The starting design is a nanobody against a DUF3077 domain-containing protein from the Pseudomonas aeruginosa group. Its CDR3 runs alongside a strand of the target, while CDR1 and CDR2 rest against a helix.

Target: MTMLSPVNLDADITRQRLEAAFIKLRHLMHDSSDQKRQQYHGMAQGVLIAMHAVMLLDDAVFDSRTAELASEL

Starting nanobody: DVQLVESGGGLVQPGGSLRLSCAASGFTSSITLMGWFRQAPGKEREFIGAITIGRGRIWYAYSEKGRFTISRDNSKNTLYLQMNSLRPEDTAVYYCAAVTGNRKTNTVSVYWGQGTLVTVSS

Folding the sequences together gives this model.
Amino acid sequence: MTMLSPVNLDADITRQRLEAAFIKLRHLMHDSSDQKRQQYHGMAQGVLIAMHAVMLLDDAVFDSRTAELASEL
Amino acid sequence: DVQLVESGGGLVQPGGSLRLSCAASGFTSSITLMGWFRQAPGKEREFIGAITIGRGRIWYAYSEKGRFTISRDNSKNTLYLQMNSLRPEDTAVYYCAAVTGNRKTNTVSVYWGQGTLVTVSS
């Protein structure tokens, strides 16, 4: 019998790390053009989607940041 | 409390296709996010893409000319990865992951499968 243990993460620390990743990806997007800019935009949006799906962002913040990110593309 | 079992890996020639499956069991109603990762020998684990449970939003970590597609069968609690136009550099162990949140313990839990090996070789 093989048992795989989950990785349990503190929600507040996880939020902080994902926020930092989002900020970094958004800066990389702003410093990029063409295809690279689209790639960084997708990665930053992916972080927002993941945070929202695991209840680390509420609906209002998710919607607001999604709209801001799209306007900056 | 969540169990993930990947299947569908194997040996395939370059240019071939494979469909990987990840069957979820246990307390699957707590899952909010599922995704695929891979790890080639001597390399760090690489994110491929994920899907949210509920709204079904899919995203991919990078653009691979549309070679990989994620889908999910809600009736079977099964996540799929369709891989087309396979190349030797796609050789890796492919892992399924599922994420749950627990507000009582203020935690986010990541569950991993044991992986399925994909070898692309002529």

Every structure and binding change here comes from computation, and none from lab measurement. Residues are numbered sequentially along each chain, without an antibody numbering scheme.

The nanobody's N106, V108 and V110 form backbone hydrogen bonds with target A11, L9 and V7. Its L33, T52 and W59 cover a helix face made of target G46, I49, A50 and A53. Each candidate mutates the working design, meaning the best nanobody so far, and is compared with it.

The first mutation is V108->I, at a valine that lies against target A11 and L56. Predicted binding is improved, and the mutation is kept. Isoleucine preserves the existing contacts and also reaches target T14 and V54, so its extra carbon probably fills spare room in a mostly nonpolar pocket.

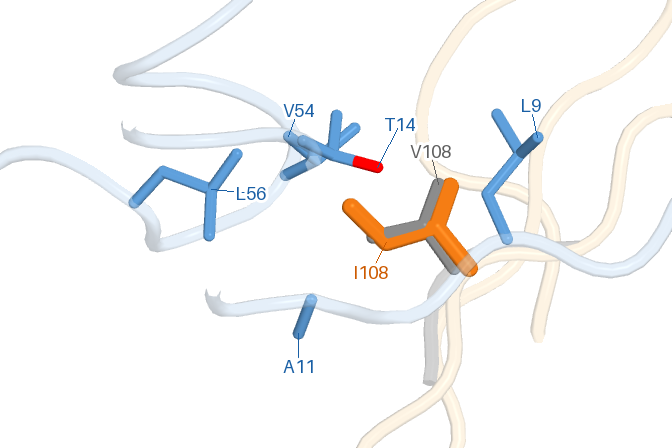
V108->I, with the old side chain in gray, the new one in orange, and target L9, A11, T14, V54 and L56 in blue. Here and below, any dashes link polar atoms that lie close in one sampled model; some don't hold up in repeat predictions, and the text doesn't count them.

Next door, S109->R replaces a serine that hydrogen-bonds to target N8. This candidate is expected to be a weaker binder, so serine stays. Arginine still bonds to N8 and adds contact with target P6, which leaves the drop unexplained by contacts.

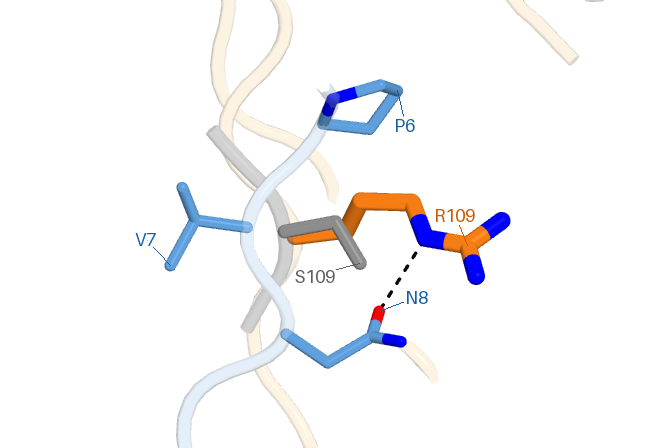
S109->R beside target P6, V7 and N8.

In CDR1, T32->N changes a threonine that bonds to the backbone of target A53 in the starting model but only grazes A53 and V54 in the working design. Predicted binding improves, and N32 is carried forward. Asparagine makes that hydrogen bond and settles against both residues, suggesting that its amide reaches the end of the helix more comfortably.

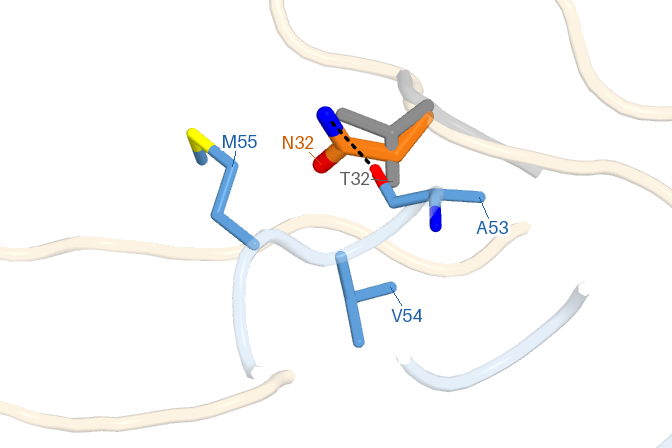
T32->N with target A53, V54 and M55.

T52->N makes the same swap in CDR2, where threonine rests on target A53. Predicted binding is greatly reduced, and T52 remains. Asparagine still touches A53, but the nanobody's W59 loses contact with target A50. The more polar, differently shaped side chain may disturb how the loop sits.

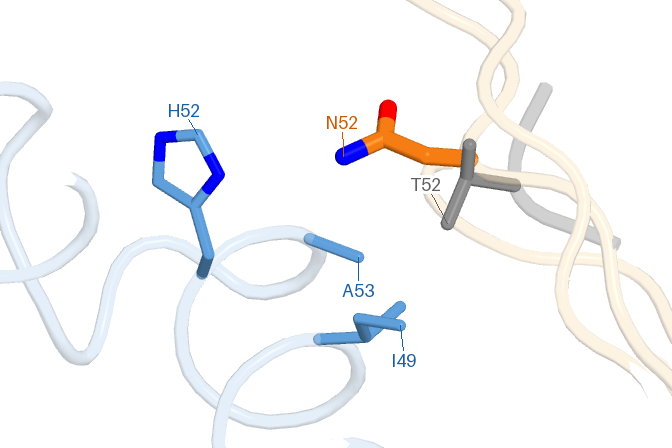
T52->N near target I49, H52 and A53.

V110->G removes the side chain from a residue whose backbone pairs with target V7. The result is a weaker predicted binder, and it is set aside. The backbone bond survives, and the nanobody's R55 even gains contacts with target H52 and D59. Valine favors an extended strand, so glycine's flexibility is a plausible cost.

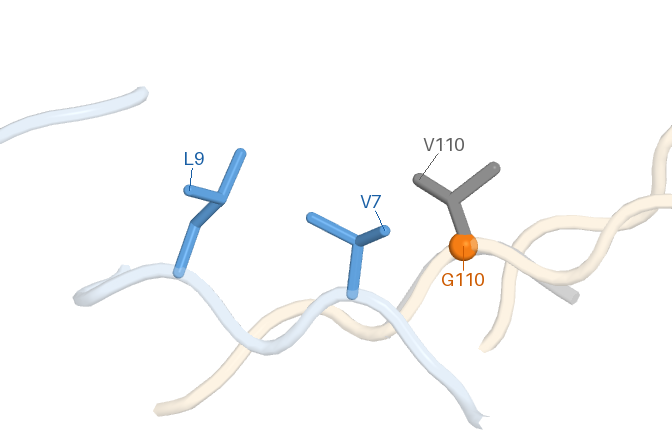
V110->G opposite target V7 and L9.

L33->Y puts an aromatic ring in place of a leucine that lies on target A50 and A53. Predicted binding falls sharply, so leucine is retained. Tyrosine manages only a glancing contact with A53. These small alanines likely bring the helix too close to accommodate the ring.

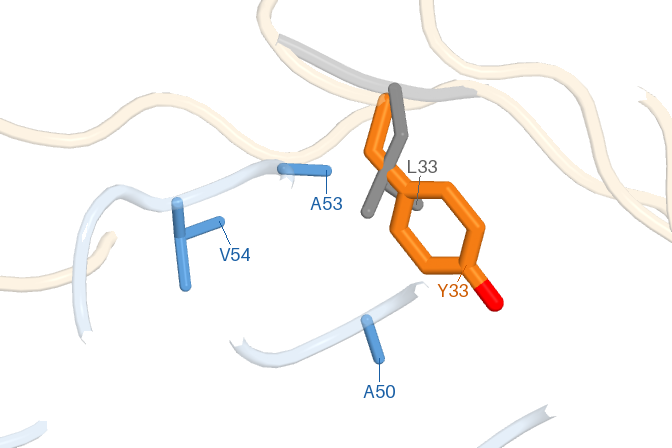
L33->Y facing target A50, A53 and V54.

With W59->Q, the mutation falls on a tryptophan spanning target G46, I49 and A50. The candidate is expected to bind much more weakly and is dropped. Glutamine merely brushes target G42, G46 and I49, though nanobody Q3 picks up target M3 elsewhere. Glycine and alanine leave a shallow patch on a helix, which a broad ring probably covers better than a slim polar chain.

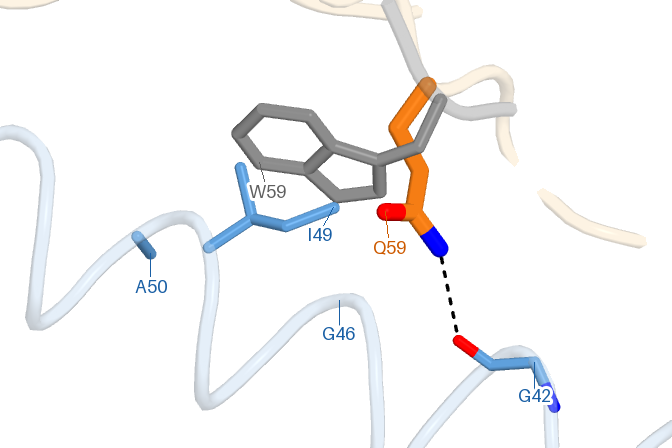
W59->Q over target G42, G46, I49 and A50.

The next candidate combines N106->Y and T107->A. The asparagine bonds to target D12 and the backbone of A11, while the threonine lightly touches target L9 and A11. Predicted binding is much reduced, and neither mutation is kept. The backbone bond holds, the D12 bond disappears, A107 skims L9, and nanobody I108 gains packing against L9. Added bulk or the loss of a strand-friendly threonine could be responsible, but the pair cannot tell us which.

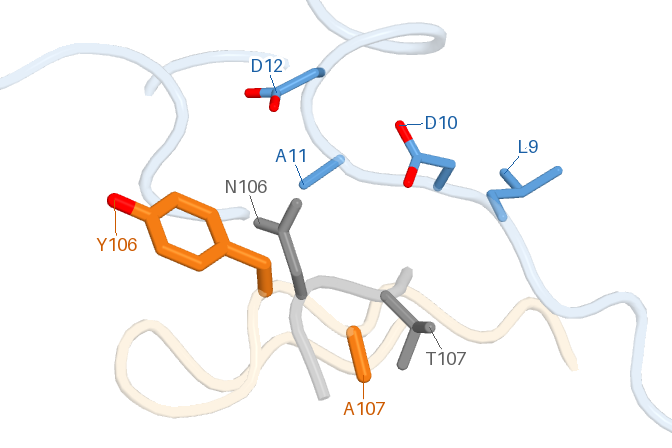
N106->Y and T107->A along target L9, D10, A11 and D12.

R57->A and W59->M also arrive together, replacing an arginine that leans on target I49 and F62 and the tryptophan over target G46, I49 and A50. Weaker binding is predicted, so the working design stands. Alanine hardly reaches I49, and methionine keeps G46 and I49 but misses A50. Reduced coverage at either position could account for the loss.

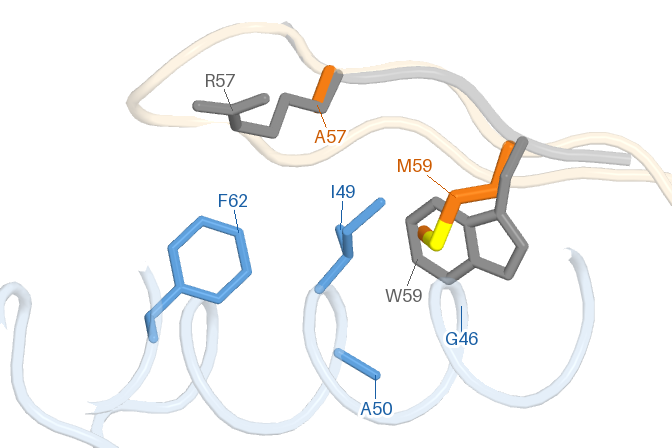
R57->A and W59->M with target G46, I49, A50 and F62.

N106->G with S109->A trims two side chains that hydrogen-bond to target D12 and N8, respectively. Predicted binding drops steeply, and the pair is discarded. Both side-chain bonds vanish, although G106 still pairs with target A11 and A109 sits at the fringe of target V7 and N8. This candidate alone cannot divide the blame.

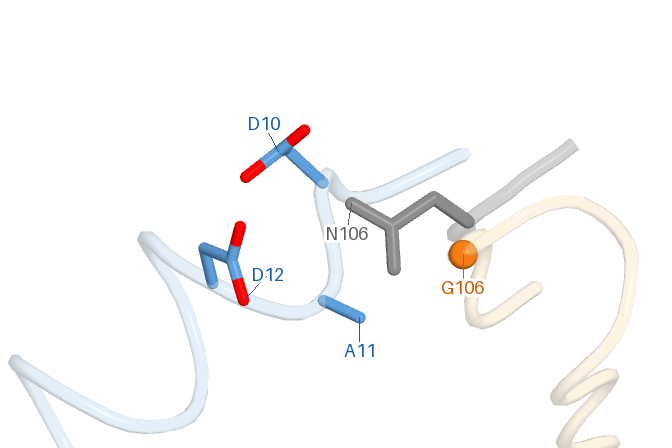
N106->G beside target D10, A11 and D12.

Two glycines change in G54->R and G101->A. The first has no stable target contact, and the second just grazes target M55. This is expected to be a stronger binder, and both mutations join the working design. R54 still has no consistent partner, while A101 meets target V54 as nanobody V99 lets go of it. Nanobody R55 now lies against target H52 and forms a salt bridge with D59, and nanobody T107 contacts target N8. Replacing glycines may steady the loops, though neither mutation can be credited alone.

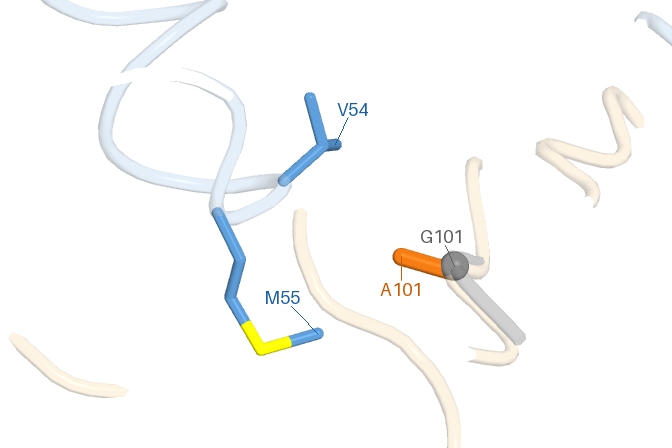
G101->A next to target V54 and M55.

L33->K introduces a charge where leucine covers target A50 and A53. Predicted binding is far weaker, and leucine stays. The candidate cannot be placed reliably on the target, so its contacts are unknown. Burying a charge against nonpolar alanines would probably be costly.

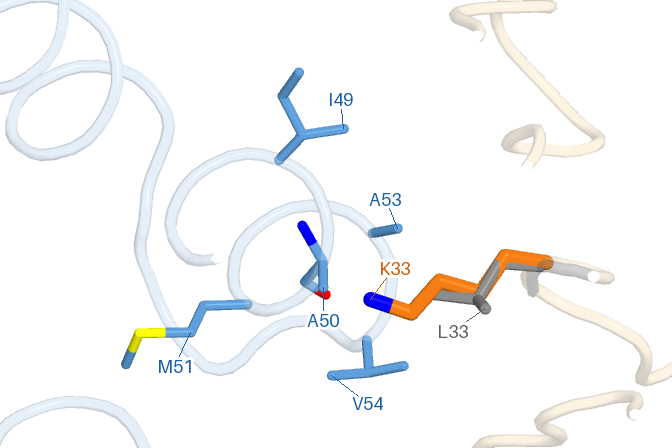
L33->K laid onto the earlier design's pose, with target I49, A50, M51, A53 and V54.

W59->Y offers a different aromatic side chain to target G46, I49 and A50, all touched by the tryptophan. It reduces predicted binding and is not adopted. Tyrosine contacts only G46, and nanobody R57 loses I49. As with glutamine and methionine, the replacement seems unable to span the whole patch.

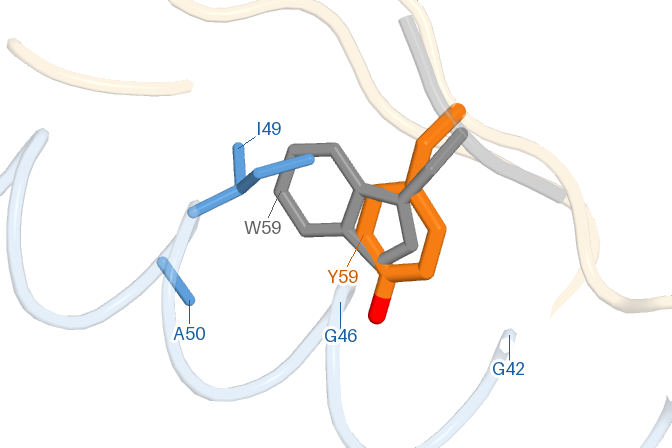
W59->Y above target G42, G46, I49 and A50.

R55->N and N106->V alter the arginine that engages target H52 and D59 and the asparagine that bonds to target A11 and D12. A much weaker binder is predicted, and both mutations are left behind. N55 has no lasting contact, while V106 keeps the backbone bond and nestles against A11 but loses D12. The missing salt bridge may matter, though its effect is not isolated.

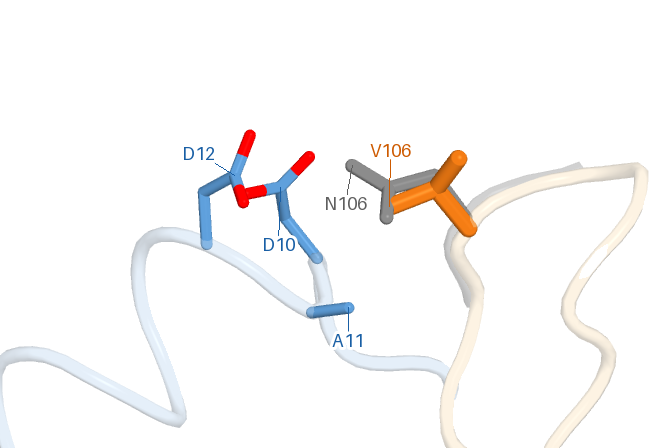
N106->V near target D10, A11 and D12.

N106->G now comes alone, removing the side chain that bonds to target D12. Predicted binding is essentially unchanged, and the working design keeps N106. Glycine retains the backbone bond to target A11, so the D12 bond looks dispensable. That points to S109->A, or the combination, in the earlier pair, although the working design has changed since then.

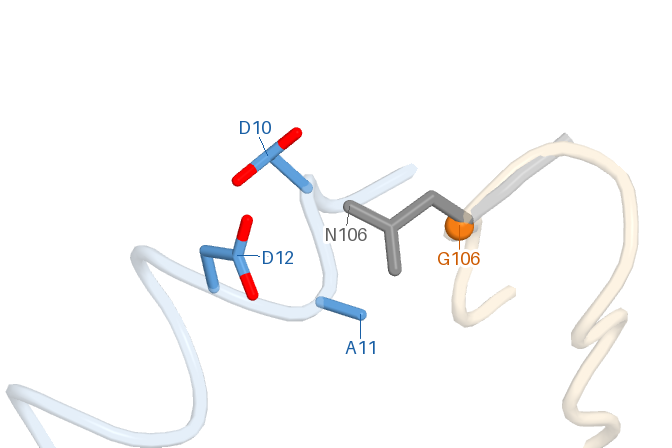
N106->G with target D10, A11 and D12.

T107->I swaps a threonine resting against target N8 for a larger, nonpolar residue. Predicted binding holds about level, so T107 stays. Isoleucine makes the same contact, and since both residues branch close to the backbone, they probably suit the strand similarly.

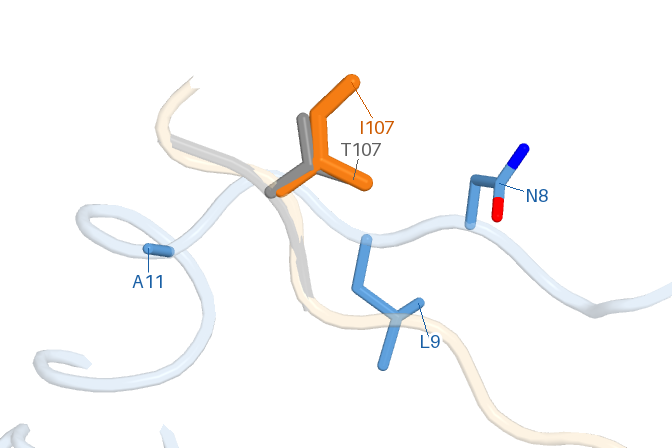
T107->I alongside target N8, L9 and A11.

T105->D adds a negative charge at a position with no regular target partner. There is no appreciable change in predicted binding, and the mutation is not carried forward. Aspartate finds no partner either, consistent with a position outside the interface.

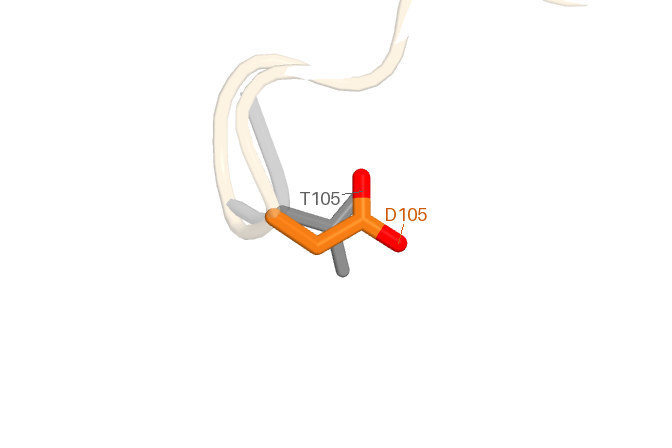
T105->D, with no target residue close enough to be drawn.

I108->L and Y111->R change the isoleucine seated among target A11, T14, V54 and L56 and the tyrosine lying on target P6. Predicted binding is reduced, so neither is kept. Leucine holds the backbone bond but loses A11 and L56, while arginine keeps P6 and bonds to the backbone of target L4. Nanobody L33 and V99 gain contact with target V54, and nanobody T107 loses target N8. A poorer pocket fit is plausible, but either mutation could be responsible.

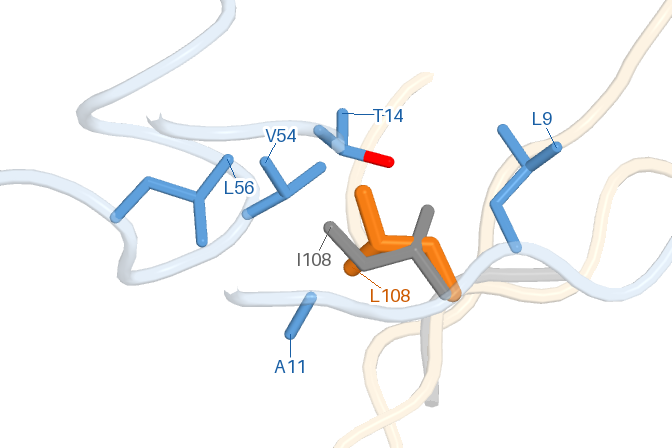
I108->L among target L9, A11, T14, V54 and L56.

The best design in the series carries T32->N, G54->R, G101->A and V108->I. It is expected to be a much stronger binder than the start, and its interface is modelled with confidence.

Final nanobody: DVQLVESGGGLVQPGGSLRLSCAASGFTSSINLMGWFRQAPGKEREFIGAITIRRGRIWYAYSEKGRFTISRDNSKNTLYLQMNSLRPEDTAVYYCAAVTANRKTNTISVYWGQGTLVTVSS

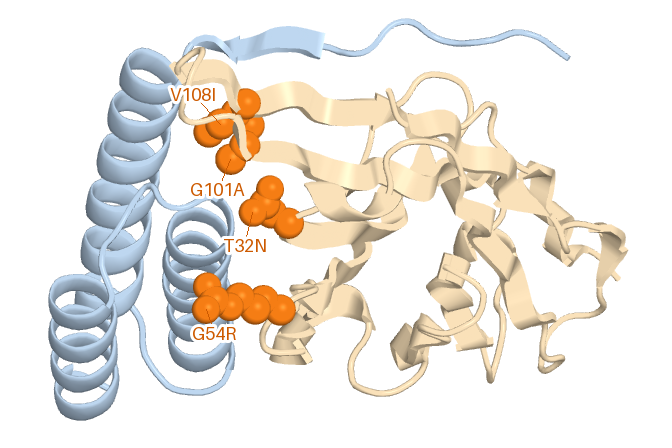
The final complex, with the target in pale blue, the nanobody in pale orange, and side chains that differ from the start as orange spheres.

For this target, the predictions favor a binder that pairs with the strand and closely covers the helix. Along the strand, that means backbone bonds from nanobody positions 106, 108 and 110, with isoleucine filling the pocket at 108, serine at 109 facing target N8, and valine at 110. Positions 105, 106 and 107 each tolerate the one mutation tried there alone.

On the helix, the favored nanobody residues are a broad tryptophan at 59, a nonpolar leucine at 33, a compact threonine at 52 and a hydrogen-bonding asparagine at 32. The support for R54, A101, R55 and R57 comes only from paired mutations. The predictions argue against tyrosine or lysine at 33, asparagine at 52, smaller side chains at 59, arginine at 109 and glycine at 110.